# Mutating a minibinder against a cyanobacterial sigma-70 protein

The target was an RNA polymerase sigma-70 region 1.2 domain-containing protein from Cyanophyceae, possibly just one domain of it. Its binding site was mostly helical and mixed hydrophobic side chains with charged ones.

Target sequence: MKKATVPSTDYVKTYLKEIGRVPRLTHEQEITYGKAVQRLVELENLRENLREDTDHPVDQEAWAAAANLTVKELTHHLRAGTAAKTKMVEANLRLVVSIAKKYLNRNIELLDLIQEGTIGLQRGVEKFDPLNNSPDRKAREIARKAIQALRFC

Starting binder, with 68 residues in three helices: MHFLIRVLLAEVEVRRLAEEYPDDPGELEKAREILRYINRKIREFESGRLRPNAGEEVREFTDEVLFR

This is the structural model for those sequences.
């Protein structure tokens, strides 16, 4: 599968500038967004369980019924969850950039390293427990996921 | 604003589909559709033809495909 390509050093500088402008989340935002992401992950796991039980694609009516939701309620939670996940990932991209720069000196482009680290960050956000998390544990989990992703380059 | 970040996040979703569903033609087609879309948007960006809300369009399109 071919990757999308963002060319030139000018785009890299613009990209790093965008990342640098994203404000950090407050503690209350982390709790609120983390709960929305947990609900999204629960709904996605439910869809996957339904998919494993049939040979058919899971339509939204079946998914909503399994979740005891209307289709409108399902769509609301899916959209709120992905928006929250986006905010959490964006707010931590500086950490990914700092880790990716440590591996910059080979035949691997910086943006490719950032992409690998961002995959790890997203997995860390999906596993984040807002009710039982500390800043130190969150930072270590994000860094660990980013390092794991870069090891497979 | 944030267009390049949103392209990065869409590319992450494409990779997740390919890694989690390597033998599922329907999910792989979703990944290809998202990739074609963001490549077109990158070409619009390179030519100066990108609309002001393109970053939100990328996110919205990606979510629509993912939740099919």
């Amino acid at each position: 599968m071919k990757k999308a390509t963002v060319p030139s050093t000018d785009y890299v500088k613009t990209y790093l500038k965008e990342i640098g402008r994203v404000p950090r989340l407050t503690h209350e935002q982390e709790i609120t967004y983390g709960k929305a992401v947990q609900r999204l992950v629960e709904l996605e796991n439910l869809r996957e369980n339904l998919r494993e039980d049939t040979d058919h694609p899971v339509d939204q009516e079946a998914w909503a019924a399994a979740a005891n939701l209307t289709v409108k309620e399902l769509t609301h939670h899916l959209r709120a969850g992905t928006a929250a996940k986006t905010k959490m990932v964006e707010a931590n991209l500086r950490l990914v950039v700092s880790i990716a720069k440590k591996y910059l000196n080979r035949n691997i482009e910086l943006l490719d390293l950032i992409q690998e680290g961002t995959i790890g960050l997203q997995r860390g956000v999906e596993k984040f427990d807002p009710l039982n998390n500390s800043p130190d544990r969150k930072a270590r989990e994000i860094a660990r996921k980013a390092i794991q992703a870069l090891r497979f380059c | 604003m944030h267009f390049l970040i949103r392209v990065l996040l869409a590319e992450v979703e494409v990779r997740r589909l390919a890694e989690e569903y390597p033998d599922d033609p329907g999910e792989l087609e979703k990944a290809r559709e998202i990739l074609r879309y963001i490549n077109r948007k990158i070409r619009e960006f390179e030519s100066g033809r990108l609309r002001p809300n393109a970053g939100e369009e990328v996110r919205e399109f990606t979510d629509e495909v993912l939740f099919r």

All structures and mutation effects described here were computed rather than measured.

In the starting model, binder helix 1 ran past the target's Y15, E18, I19 and I119, forming salt bridges with its E90, E116, R123 and E126. Helix 2 lay along the target's N-terminal segment, and helix 3 reached its W63 and T82. Each mutant was built from, and compared with, the best design so far.

## R59→E

R59→E was predicted to destabilize the complex severely. In helix 3, R59 had rested against the target's T86, and the mutant could not be placed reliably. An acidic side chain may be unwelcome near the target's E90, although the lost contact alone hardly explained so large an effect.

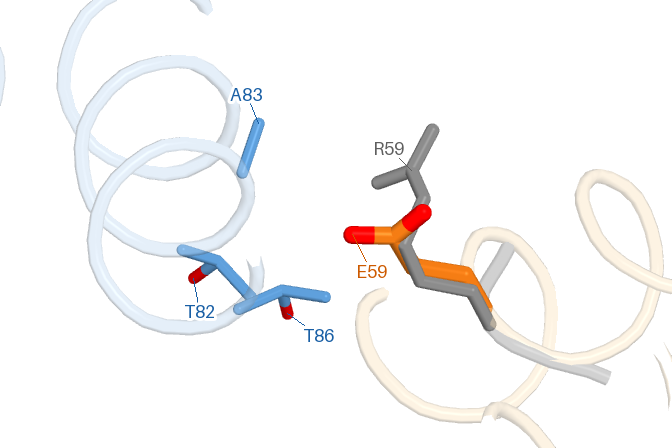
R59→E near target T82, A83 and T86, with the old side chain gray, the new one orange and target residues blue. In every panel, a dashed line is a polar contact in that particular model; the description keeps to bonds found in a majority of the models.

## D24→S and E46→D

This pair was predicted to be tolerated, with no clear change. The loop residue D24 gave up its salt bridge to target R51, and shortening E46 in helix 2 removed its packing against target P7 and Y11. Binder E27 took over the bridge to R51 and binder E11 gained a hydrogen bond to target Q115, which may have compensated. Neither mutation was kept.

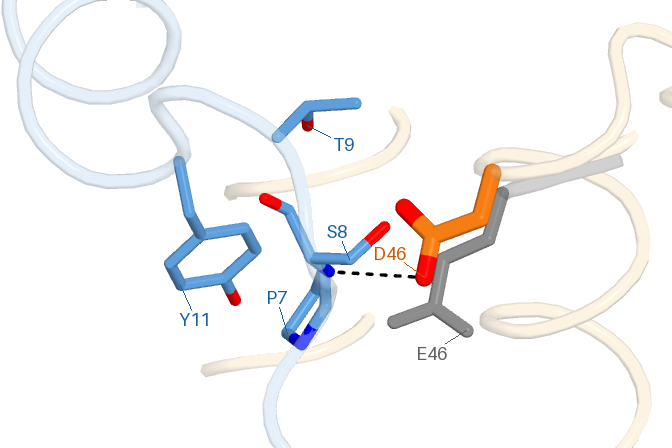
E46→D beside target P7, S8, T9 and Y11.

## V12→A

V12→A was expected to hurt binding. From helix 1, the branched valine had nestled against target T118 and I119, whereas alanine only grazed Q115, I119 and Q122. Removing two methyl groups probably left this hydrophobic patch underfilled.

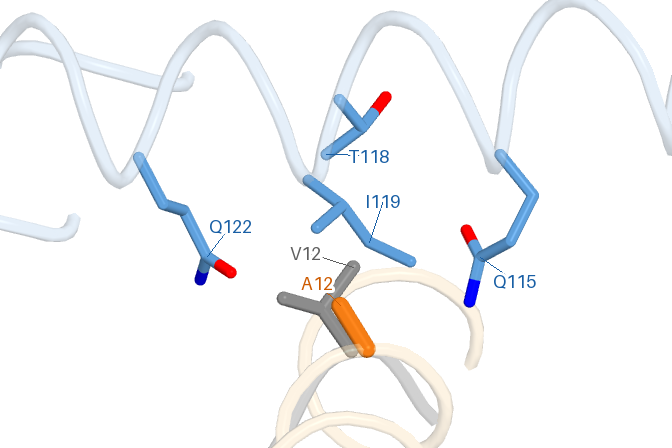
V12→A among target Q115, T118, I119 and Q122.

## R15→L and F67→Q

The predicted effect was strongly negative, and no dependable binding arrangement emerged. R15 in helix 1 had paired with target E116 and lain against I119. F67 in helix 3 had packed among target L40, W63, L78 and T82. Leucine cannot form a salt bridge and glutamine is a poor substitute for an aromatic ring, so either could have been responsible.

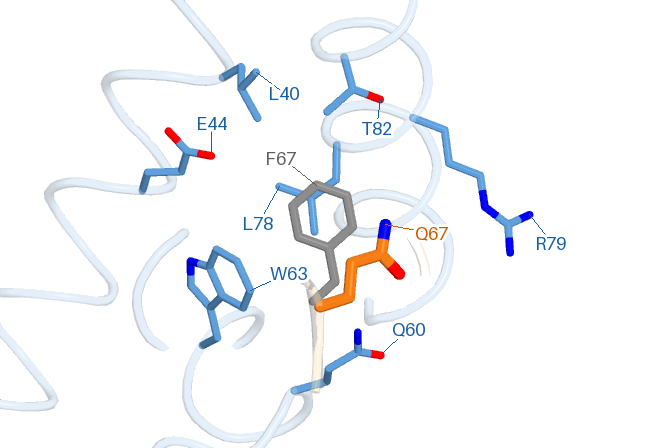
F67→Q, laid onto the earlier design's pose, near target L40, W63, L78 and T82.

## L66→D

L66→D was predicted to be highly damaging, leaving the binder's position uncertain. This helix 3 residue had engaged the target only through a backbone hydrogen bond to R47, which aspartate could also make, so the contacts did not explain the result. The leucine may have supported the binder's own fold.

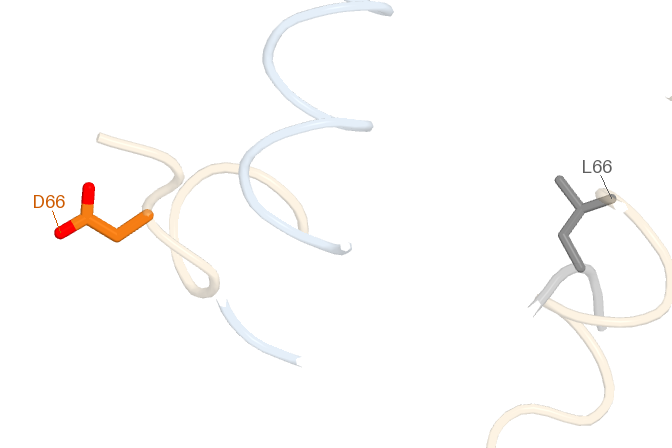
L66→D, laid onto the earlier design's pose, with no target residue close enough to be drawn.

## I38→Y and R68→Q

This mutant underperformed by a wide margin in silico and had no convincing docked structure. I38 in helix 2 had touched target A4, and the terminal R68 had made a backbone hydrogen bond to target R47. A bulky tyrosine might have crowded the binder's helices, but the two effects could not be separated.

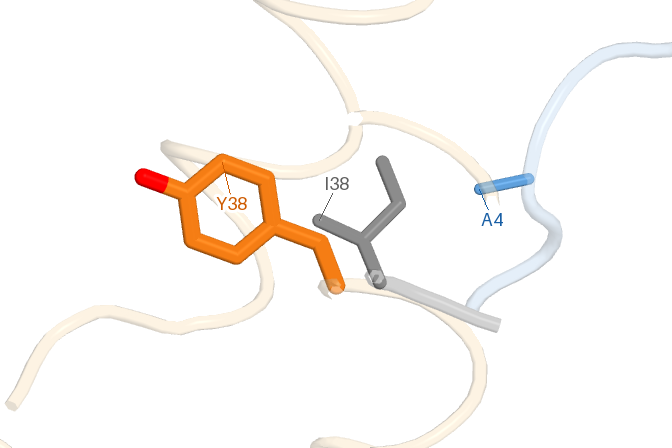
I38→Y, laid onto the earlier design's pose, next to target A4.

## L4→F

The predicted effect of L4→F was neutral. Near the start of helix 1, leucine had packed against target T14 and Y15, with a backbone hydrogen bond to E18. Phenylalanine preserved these interactions and extended the packing to target Y11 and E18. The surface apparently had room for a ring without rewarding it, and leucine stayed.

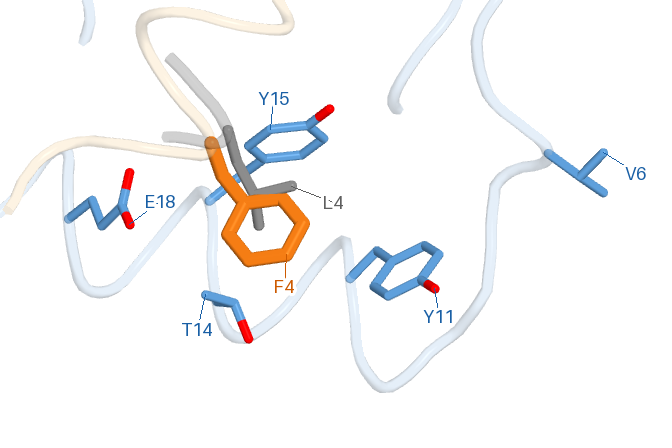
L4→F against target Y11, T14, Y15 and E18.

## H2→R, R59→E, D63→R and F67→R

Together, these mutations were expected to hurt. In the N-terminal loop, R2 gained a salt bridge to target E90 but came near the positive K87. In helix 3, E59 scarcely reached target T86, and R63 lost the aspartate's hydrogen bond to target T82. R67 abandoned the hydrophobic pocket and sat near target R79, another like charge.

Lost packing and repulsion plausibly outweighed the new bridge. Still, this mutant fared less badly than R59→E alone, so the effects did not simply add.

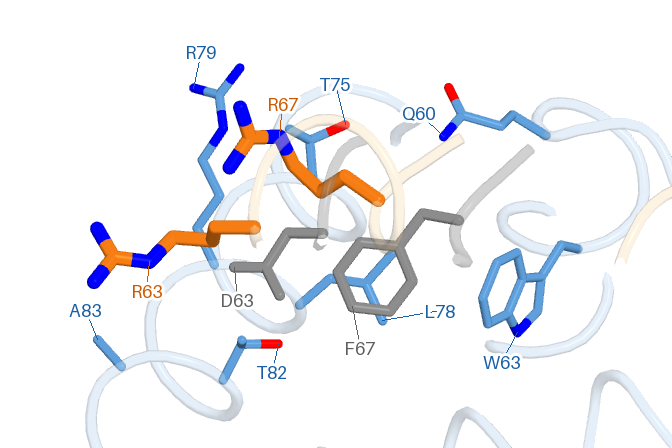
F67→R and D63→R near target W63, L78, R79 and T82.

## L4→P, E46→Y, E64→A and F67→N

This combination was predicted to destabilize the complex greatly, and its placement on the target was unreliable. Proline lacks a backbone amide hydrogen and could have disrupted helix 1 beside target E18, while asparagine removed the ring from the pocket at target W63. E46 had touched target P7 and Y11, and E64 had no consistent partner. No single mutation could be blamed.

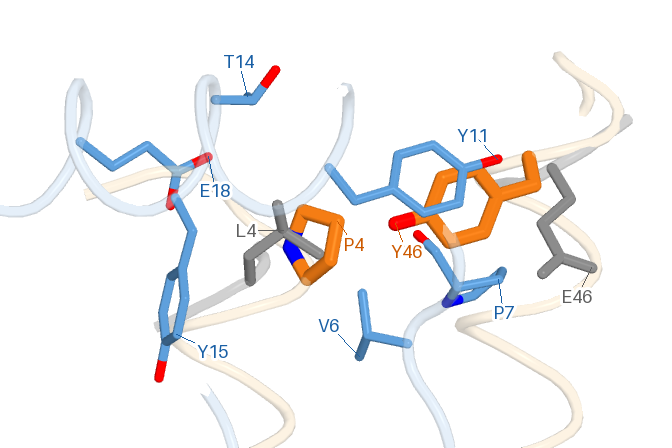
E46→Y and L4→P, laid onto the earlier design's pose, near target P7, Y11, Y15 and E18.

## E20→R and F67→Y

The predicted effect was positive, and the mutant became the best design so far. Y67 retained the packing against target L40, W63, L78 and T82, while adding a hydrogen bond to E44 and a backbone hydrogen bond to Q60. Tyrosine seemed suited to a hydrophobic pocket with a polar rim.

R20 in helix 1 only brushed target E48, where E20 had made no lasting contact. Tyrosine was therefore the likelier contributor, though it was not tested alone. The backbone bonds from binder L66 and R68 to target R47 disappeared, suggesting they were dispensable.

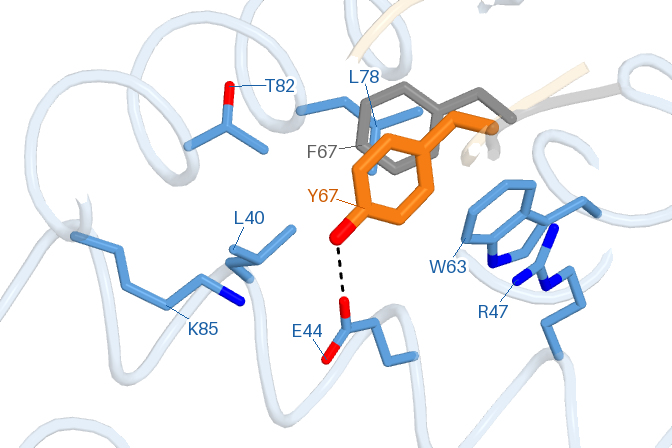
F67→Y among target L40, E44, W63, L78 and T82.

## E11→R

E11→R was predicted to be advantageous and was carried forward. In helix 1, glutamate had touched target A4, while arginine made only glancing contact with target Q115. Elsewhere, binder F3 gained a backbone hydrogen bond to target E18 and binder I5 packed against target Y15, although some other packing was lost. The benefit may have come indirectly, from a resettling of helix 1.

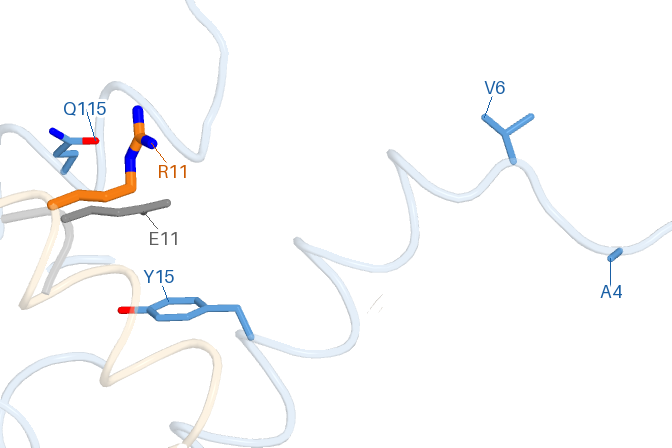
E11→R near target A4, V6, Y15 and Q115.

## F3→W and L8→F

This mutant underperformed in silico. In helix 1, F8 kept the leucine's contacts with target Y15 and Q115 and reached L111 and I114 instead of T118. However, W3 lost the backbone hydrogen bond to target E18, as did binder L4 and I5. Loosening this end of the helix probably cost more than the new packing supplied.

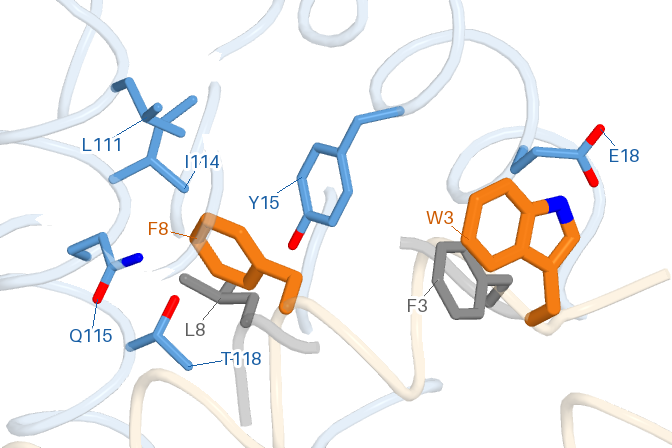
L8→F and F3→W near target Y15, E18, L111, I114 and Q115.

## L4→F, R20→E, E27→F and F45→Y

These mutations were expected neither to help nor to hurt, and were not kept. F4 reproduced the leucine's contacts, and E20 formed a salt bridge with target R123. In helix 2, F27 traded a salt bridge with target R51 for packing against it, while Y45 left target Y11 and only skimmed T14. Gains and losses may have cancelled.

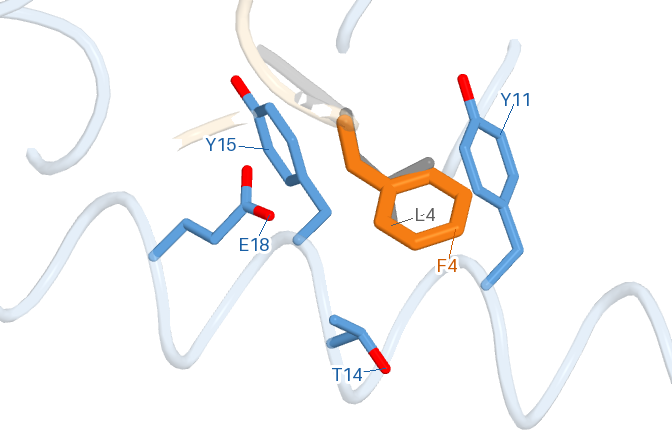
L4→F beside target Y11, T14, Y15 and E18.

## R11→E and V12→S

This pair was predicted to be damaging. S12 hydrogen-bonded to target Q115 but surrendered the valine's packing against T118 and I119. E11, like the arginine, hardly touched target Q115, and binder F3 lost its backbone bond to target E18. Both mutations probably contributed, since glutamate at 11 and a smaller residue at 12 had each been less favorable on their own.

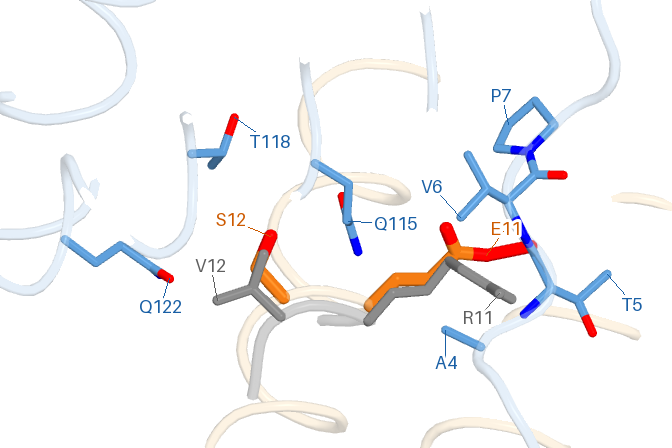
V12→S and R11→E near target A4, Q115, T118 and Q122.

## F3→N and L8→F

The mutant performed on a par with the best design so far in silico and was not adopted. N3 preserved the backbone hydrogen bond to target E18, and F8 added target L111 and I114 without losing T118. Because L8→F was tolerated here, the earlier setback probably arose from W3, alone or in combination with F8.

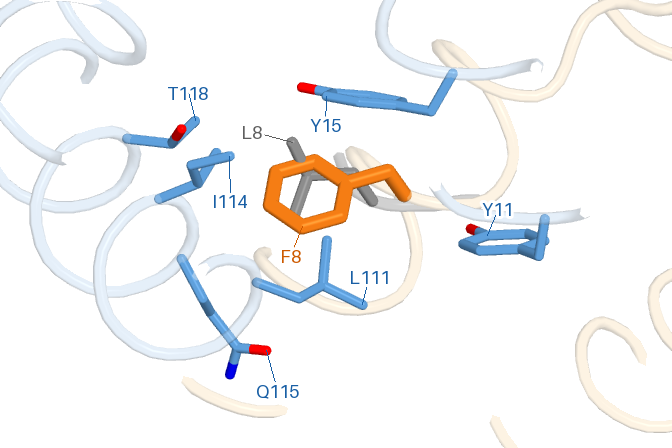
L8→F among target Y15, L111, I114, Q115 and T118.

## R20→Q

R20→Q was predicted to be tolerated without benefit, so arginine remained. Its faint contact with target E48 vanished, and glutamine found no regular partner. This indifference strengthened the inference that F67→Y had driven the gain when it was paired with E20→R.

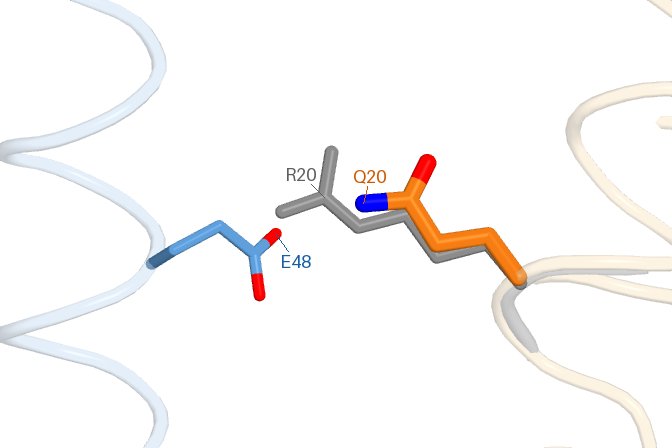
R20→Q near target E48.

## H2→L, L4→M, E13→S and F45→W

This mutant outperformed the best design so far in silico and replaced it. L2 packed against target E18 and V22, which histidine had only grazed. M4 kept the leucine's contacts, and the larger W45 covered target T14 as well as Y11. S13 lost the glutamate's hydrogen bond to target Q122, but binder R16 took up that partner and also packed against target I119. Broader hydrophobic coverage was a plausible cause, though no mutation was isolated.

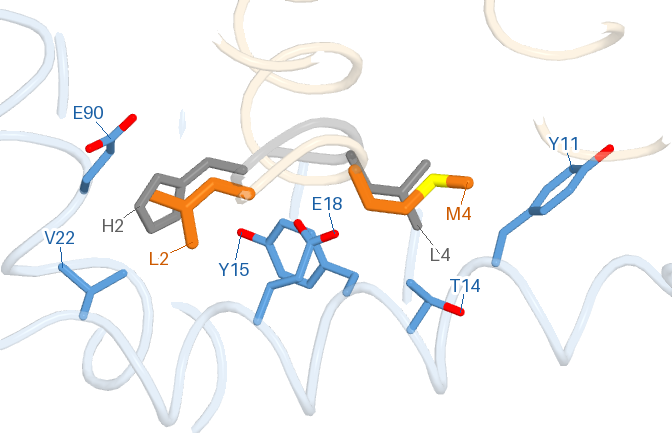
L4→M and H2→L near target Y11, T14, Y15, E18 and V22.

## The resulting design

The best design overall carried H2→L, L4→M, E11→R, E13→S, E20→R, F45→W and F67→Y. It far outperformed the starting binder in silico, and its interface was modelled with confidence.

Final sequence: MLFMIRVLLARVSVRRLAERYPDDPGELEKAREILRYINRKIREWESGRLRPNAGEEVREFTDEVLYR

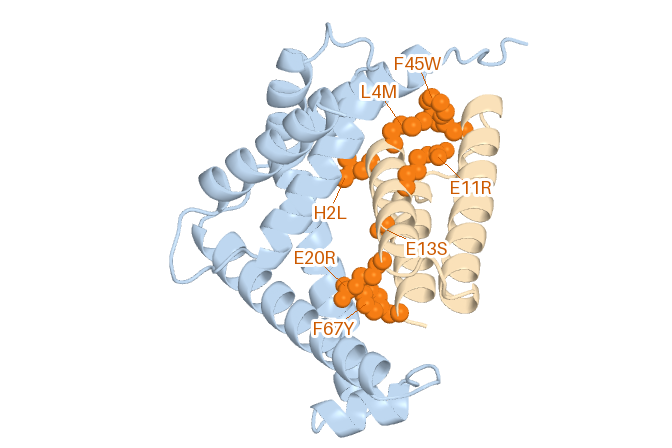
The final complex, with the target pale blue, the binder pale orange and side chains that differ from the start shown as orange spheres.

## What the target wanted from a binder

The predictions favored a first helix whose backbone at positions 3 to 5 hydrogen-bonded to target E18. Hydrophobic side chains at binder positions 4, 5, 8 and 12 covered the surface from target Y11 to I119. Leucine, phenylalanine or methionine fitted at 4, leucine or phenylalanine at 8, and valine was preferred at 12. Binder R6, R15 and R16 paired with target E90, E116 and E126, though none was tested alone. Arginine was favored over glutamate at 11, while position 20 was permissive.

At the other end, the predictions favored an aromatic residue at 67, most likely tyrosine, filling the pocket of target L40, W63, L78 and T82 and bonding to E44. Leucine at 2 and tryptophan at 45 were favored as part of a group.

The predictions argued against shrinking V12 or placing acidic residues at 59 or 66. Less certainly, because they came with other mutations, they also disfavored nonaromatic polar residues at 67, tryptophan at 3, proline at 4, leucine at 15 and tyrosine at 38.